Researcher: What is the target, and where does the binder sit?

Modeller: It is chicken angiogenin, and the site is mostly strands with adjoining loops. All structures and binding effects here are computed estimates, untested by experiment.

Researcher: The target sequence is: YGVPTYQDFLRTHVDFPKTSFPNIAAYCNVMMVRRGINVHGRCKSLNTFVHTDPRNLNTLCINQPNRALRTTQQQLPVTDCKLIRSHPTCSYTGNQFNHRVRVGCWGGLPVHLDGTFP

The starting 73-residue minibinder is: MLTIEELKARLSPDDLAEFEESVRLYEQRNPLPGDATPEDRANRDAQLEDRMRSHLAWKLAIPLEEVARRDPQ

The predicted pose of the binder on its target:
Amino acid sequence: YGVPTYQDFLRTHVDFPKTSFPNIAAYCNVMMVRRGINVHGRCKSLNTFVHTDPRNLNTLCINQPNRALRTTQQQLPVTDCKLIRSHPTCSYTGNQFNHRVRVGCWGGLPVHLDGTFP
Amino acid sequence: MLTIEELKARLSPDDLAEFEESVRLYEQRNPLPGDATPEDRANRDAQLEDRMRSHLAWKLAIPLEEVARRDPQ
């Protein structure tokens, strides 16, 4: 398993339009499995989904060197999924924010989600 | 597996300042309440550590699987 790819970034960190669930816990519990983040009995402790057209993130990395960290100027809808229990299955709580998003760039595309900020 | 302190020691002064600001902002947004249980605290510590290791792996160009936590608590 090598350098993160744009396809992996989209799979694990972008959900647009946001998939509908009755509540945030249901969203996180299903999406962490559906997007192949929780595999082989592992529960990731924290994962962020960004609810924007990926083109809004791609533009951050145009003409940027590899490993550049770039932050959106605008706030975007995001969901943070936070692990609260690993047994018998991975169980999450979540928070929704409108936050600026910081990504890591490789080959002119976002491949890493570094964090979100107000 | 390297500790957070060992990873931080490899950062330039500017990168260290960026890392510490990122941690400060996370803690500000995700405070432990005064009535937090030991489980609440362990969960928050694990979430913060995952955030820190992900950032450090990126800045230091280390594969995340080499620096990720093995046993979250």
């Amino acid at each position: 398993y090598g350098v993160p790819t744009y396809q992996d970034f989209l799979r694990t960190h972008v959900d647009f339009p946001k998939t509908s669930f009755p509540n945030i816990a249901a969203y996180c519990n299903v999406m962490m499995v559906r997007r192949g983040i929780n595999v082989h009995g592992r529960c990731k402790s924290l994962n962020t989904f960004v609810h924007t057209d990926p083109r809004n993130l791609n533009t951050l990395c145009i003409n940027q060197p590899n490993r550049a960290l770039r932050t959106t100027q605008q706030q975007l809808p995001v969901t943070d999924c936070k692990l609260i229990r690993s047994h018998p299955t991975c169980s999450y709580t979540g928070n929704q924010f409108n936050h600026r998003v910081r990504v890591g760039c490789w080959g002119g595309l976002p491949v890493h989600l570094d964090g979100t900020f107000p | 597996m390297l500790t957070i302190e060992e990873l931080k020691a490899r950062l330039s002064p500017d990168d260290l300042a960026e890392f510490e600001e990122s941690v400060r902002l996370y803690e500000q947004r995700n405070p432990l309440p005064g009535d937090a249980t030991p489980e609440d605290r362990a969960n928050r510590d694990a979430q913060l550590e995952d955030r820190m290791r992900s950032h450090l792996a990126w800045k230091l160009a280390i594969p995340l699987e080499e620096v990720a936590r093995r046993d979250p608590q």

The first step is N43->Q in binder helix 3, where asparagine rests against target I84 and hydrogen-bonds to its backbone. Does this variant bind less well?

Modeller: Yes, it is predicted to bind less well, so the starting design remains the current lead. No reliable pose emerges. The extra methylene may push the amide out of position.

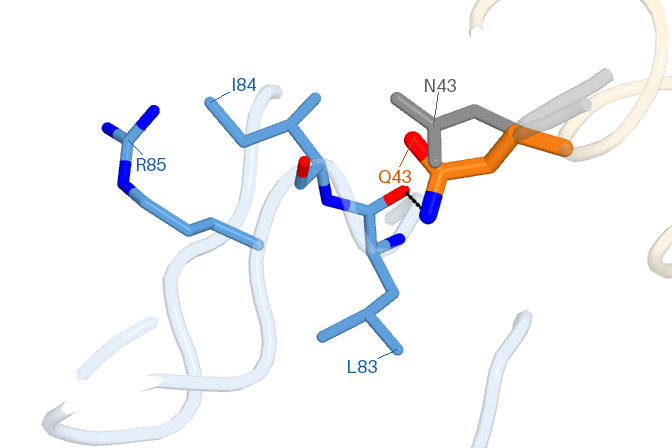
N43->Q near target L83, I84 and R85, with the old side chain gray, the new one orange and target residues blue. Each close-up shows one of several predicted models, with close polar atoms joined by dashes; the text follows the consensus of the predictions, so the two can differ.

Researcher: Does N43->H, at that same I84 contact, improve affinity?

Modeller: No, predicted affinity drops, and N43 stays. Histidine keeps the hydrogen bond and touches target L83, I84 and R85, but binder D50 loses some contact with target S45. A larger residue may disturb the helix's seating.

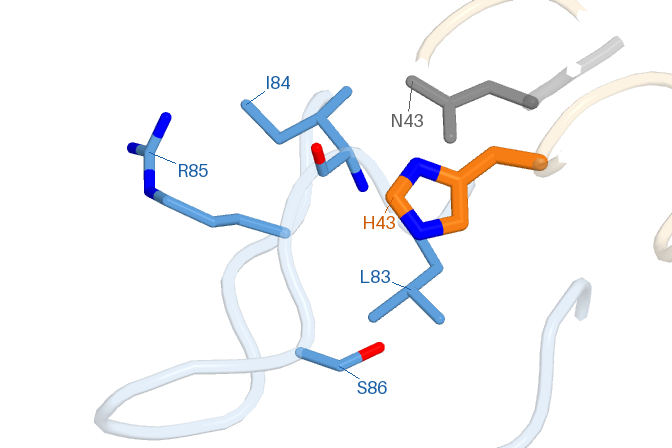
N43->H beside target L83, I84, R85 and S86.

Researcher: Binder A46, in helix 3, grazes target S45. Does A46->R weaken binding?

Modeller: No, it slightly strengthens predicted binding and joins the current lead. Arginine also just grazes S45. Binder R29 gains a hydrogen bond to target H99, while binder D50 loses some contact with S45, leaving the small gain without a clear explanation.

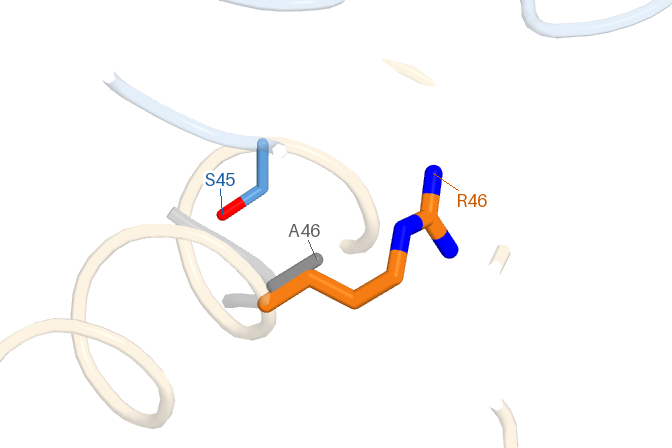
A46->R beside target S45.

Researcher: Binder H55, in helix 3, lies against target D114 and hydrogen-bonds to it. My colleague thinks H55->L binds more poorly. Is that true?

Modeller: Yes, predicted binding is far poorer, so the mutation is dropped. There is no dependable pose to interpret, but branched leucine may fit badly where a flat ring sat.

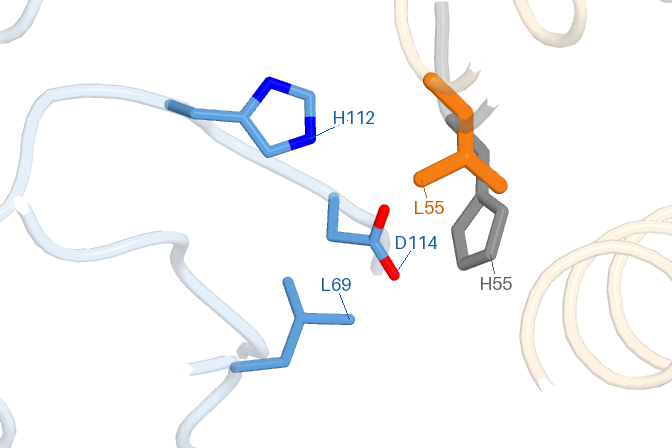
H55->L near target L69, H112 and D114.

Researcher: Binder S54, next door, only brushes target H112. Does S54->F tighten or loosen the complex?

Modeller: It loosens the modelled complex, so serine stays. Phenylalanine presses against target P4 and H112, but the binder shifts, losing hydrogen bonds from its R29 and N30 to target H99 and K82. The ring probably needs more room than this spot offers.

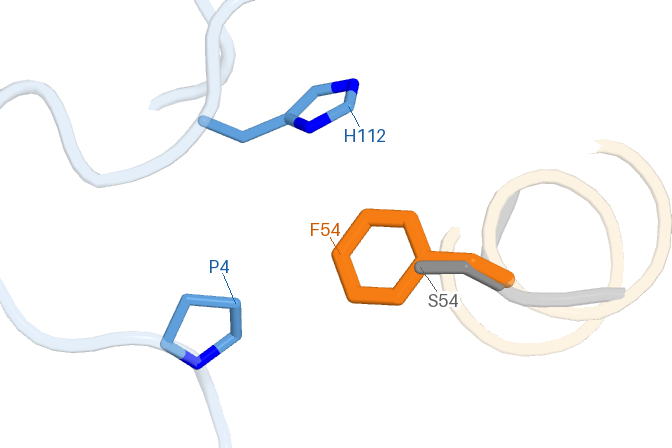
S54->F near target P4 and H112, with the old binder overlaid on the new pose.

Researcher: Back to binder H55 and its hydrogen bond with target D114. Should I prioritize H55->F when choosing binders to make?

Modeller: Yes, predicted binding rises greatly, and this becomes the current lead, retaining R46. Phenylalanine only skims target H112 and D114, but the pose changes. Binder S22 now hydrogen-bonds to D114, and binder E18 and R29 meet target L69 and F117, respectively, although binder Q47 and W58 lose some contacts. Given leucine's result, greasiness alone seems insufficient; a flat aromatic ring may allow a better overall fit.

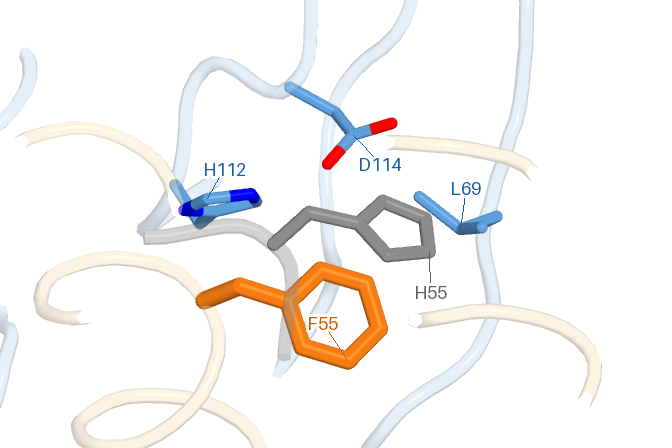
H55->F near target L69, H112 and D114.

Researcher: Binder D15, in helix 2, hardly reaches target R67. Does the D15->W variant bind less well than the current lead?

Modeller: Probably, though the prediction is uncertain, and D15 stays. Tryptophan lies against R67, while binder R29 moves from target F117 to P118. The added packing may not repay losing a negative charge near arginine.

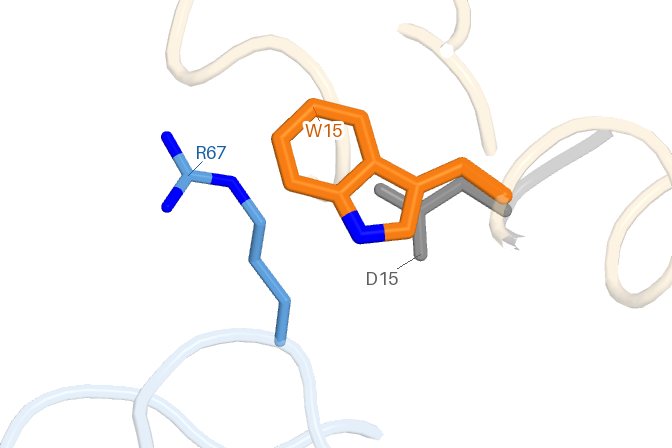
D15->W beside target R67.

Researcher: Binder P63, in a loop, sits against target G2 and V3. Does P63->V improve affinity?

Modeller: No, predicted affinity drops sharply, so proline is kept. Valine finds no lasting contact, and the binder shifts, separating its A57 from target P4 and its W58 from target V111. Proline's rigid ring plausibly holds the loop against the target's N-terminus.

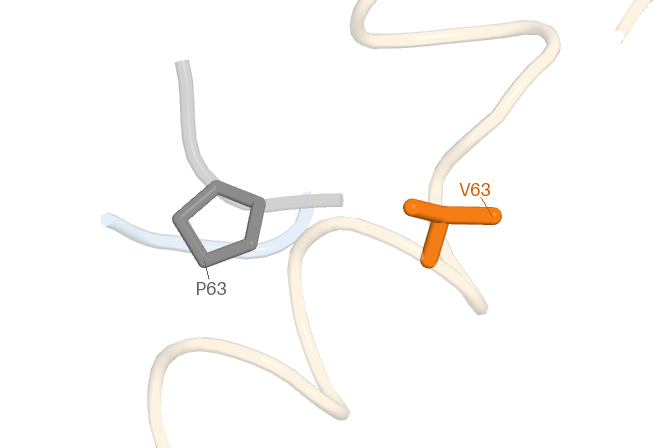
P63->V, with the old binder overlaid on the new pose.

Researcher: Binder Q47, in helix 3, leans on target S45 and L46. Does Q47->D weaken binding?

Modeller: Yes, in the prediction it does, and Q47 stays. Aspartate forms a salt bridge with target K44 and a hydrogen bond to the L46 backbone. However, the pose moves, and binder R51 loses its bond to the target's D114 backbone. The new charge pair may draw the helix away from a better arrangement.

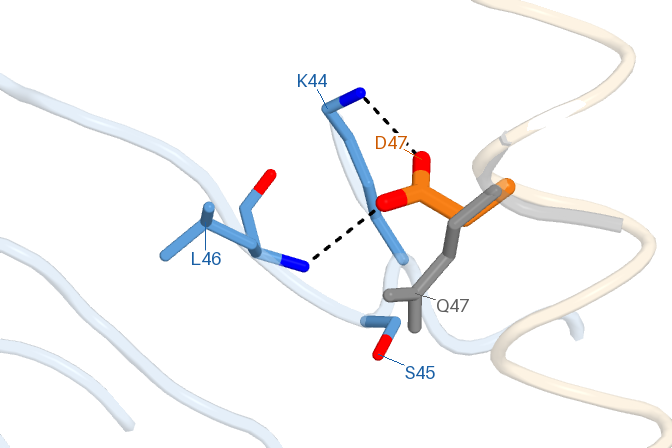
Q47->D near target K44, S45 and L46, with the old binder overlaid on the new pose.

Researcher: Binder K59, in helix 3, lies along target R67 and hydrogen-bonds to its backbone. Is my colleague right that K59->Y binds more poorly?

Modeller: Yes, far more poorly in the model, so lysine remains. No convincing pose emerges. A stiff, bulky tyrosine may be unable to reach that backbone as flexible lysine does.

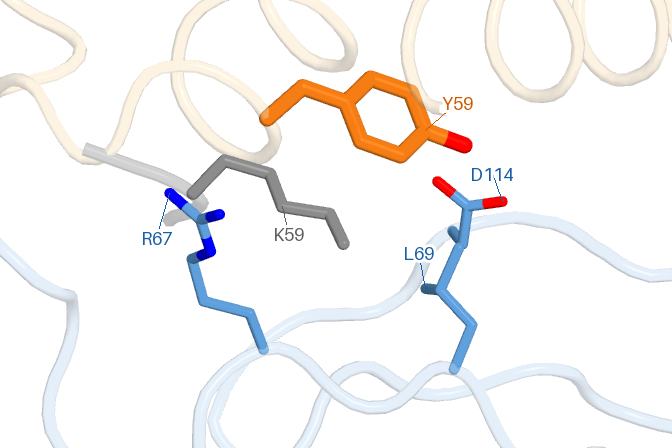
K59->Y near target R67, L69 and D114.

Researcher: Binder S22, in helix 2, hydrogen-bonds to target D114. Does S22->Y tighten or loosen the complex?

Modeller: It greatly loosens the modelled complex, and serine stays. The binder's placement becomes uncertain. Both residues carry a hydroxyl, but tyrosine's sits much farther out, probably overshooting the carboxylate while its ring crowds the interface.

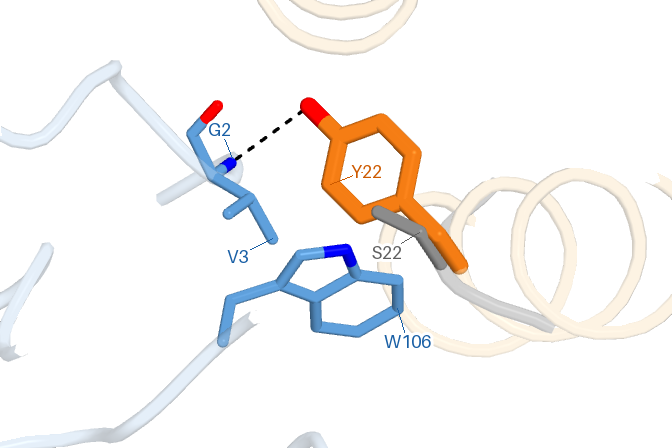
S22->Y with target G2, V3 and W106, and the old binder overlaid on the new pose.

Researcher: Binder D50, in helix 3, hydrogen-bonds to both the side chain and backbone of target S45 in the current lead. Should I prioritize D50->K?

Modeller: No, predicted binding falls steeply, so it is set aside. No pose is trustworthy. Lysine cannot accept hydrogen bonds as aspartate does, and target K44 may repel it.

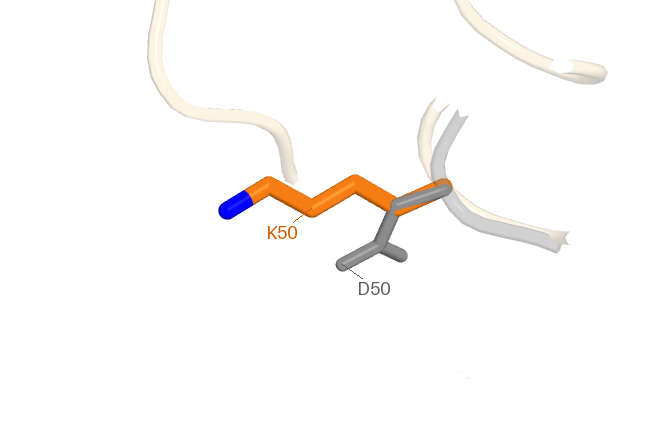
D50->K, with the old binder overlaid on the new pose.

Researcher: Binder N43 now only brushes target L83. On this background, does the N43->Q variant bind less well?

Modeller: Yes, predicted binding is again weaker, and asparagine stays. Glutamine hydrogen-bonds to the L83 backbone, and binder R29 gains a salt bridge with target D80. Those added contacts do not explain the decline.

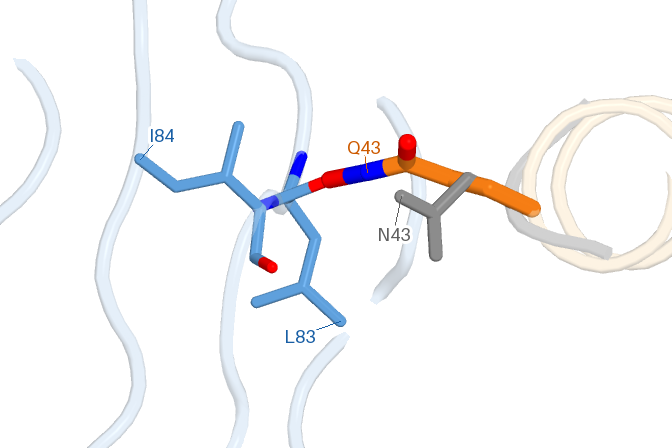
N43->Q beside target L83 and I84.

Researcher: Returning to binder D50 and its bonds to target S45, does D50->H improve affinity?

Modeller: No, computed affinity drops a long way, so D50 remains. Histidine leaves S45 to touch and hydrogen-bond with target K44, while binder R51 gains a salt bridge with target D114. Both replacements suggest that this target loop prefers a compact, negatively charged acceptor.

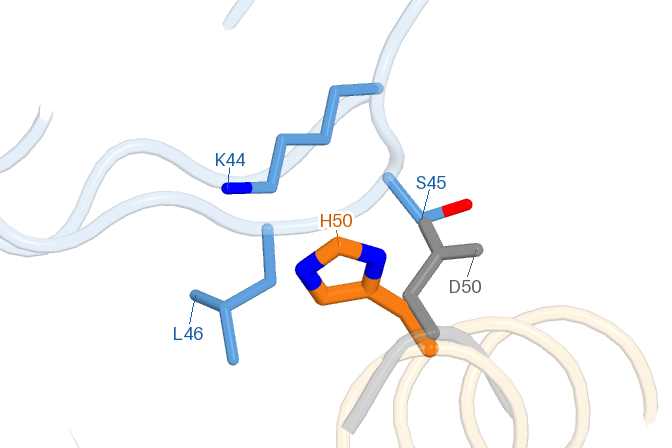
D50->H near target K44, S45 and L46.

Researcher: Binder Y26, in helix 2, now makes only glancing contact with target L46. Does Y26->M weaken binding?

Modeller: No, it strengthens predicted binding and enters the current lead. Methionine touches L46 just as lightly, so the contacts offer no explanation. A flexible nonpolar chain might settle more easily beside leucine.

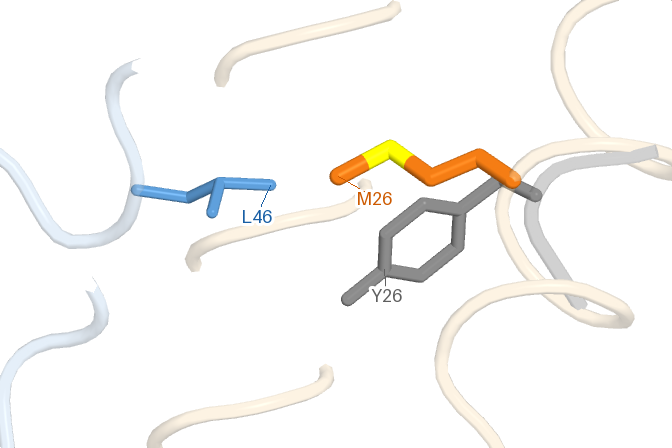
Y26->M beside target L46.

Researcher: Which design is best overall?

Modeller: The one combining A46->R, H55->F and Y26->M. It is predicted to bind far better than the start, with a confidently modelled interface. Its sequence is: MLTIEELKARLSPDDLAEFEESVRLMEQRNPLPGDATPEDRANRDRQLEDRMRSFLAWKLAIPLEEVARRDPQ

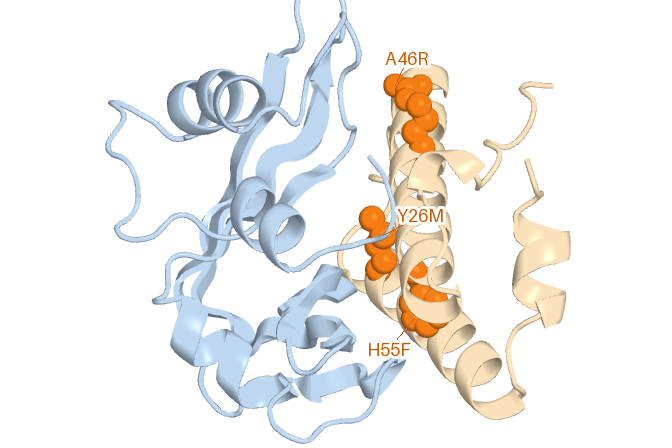
The final complex, with the target pale blue, the binder pale orange and the mutated side chains M26, R46 and F55 as orange spheres.

Researcher: What does this target want from a binder?

Modeller: The predictions favor nonpolar packing flanked by well-placed hydrogen bonds. In binder helix 3, aromatic W58 lies against target R67, A68, L69, G104, V111 and H112. Binder L25 covers target F117, while binder R29 and N30 hydrogen-bond to target T116 and K82. These roles come from the structure alone, since no mutation probes them.

Among the binder positions varied, the predictions favor a small hydroxyl at 22 for target D114, neutral glutamine at 47 and a carboxylate at 50 for target S45, flexible lysine at 59 for target R67, and proline at 63 for target G2 and V3. Despite little direct contact, phenylalanine at binder position 55 helps greatly, methionine at 26 plainly, and arginine at 46 slightly.

They argue against bulkier residues at binder positions 22, 43 and 54, leucine at 55, tyrosine at 59, valine at 63, adding negative charge at 47 or removing it at 50, and probably tryptophan at 15. A new local contact often accompanies weaker predicted binding, so judge each mutation by how the whole binder sits.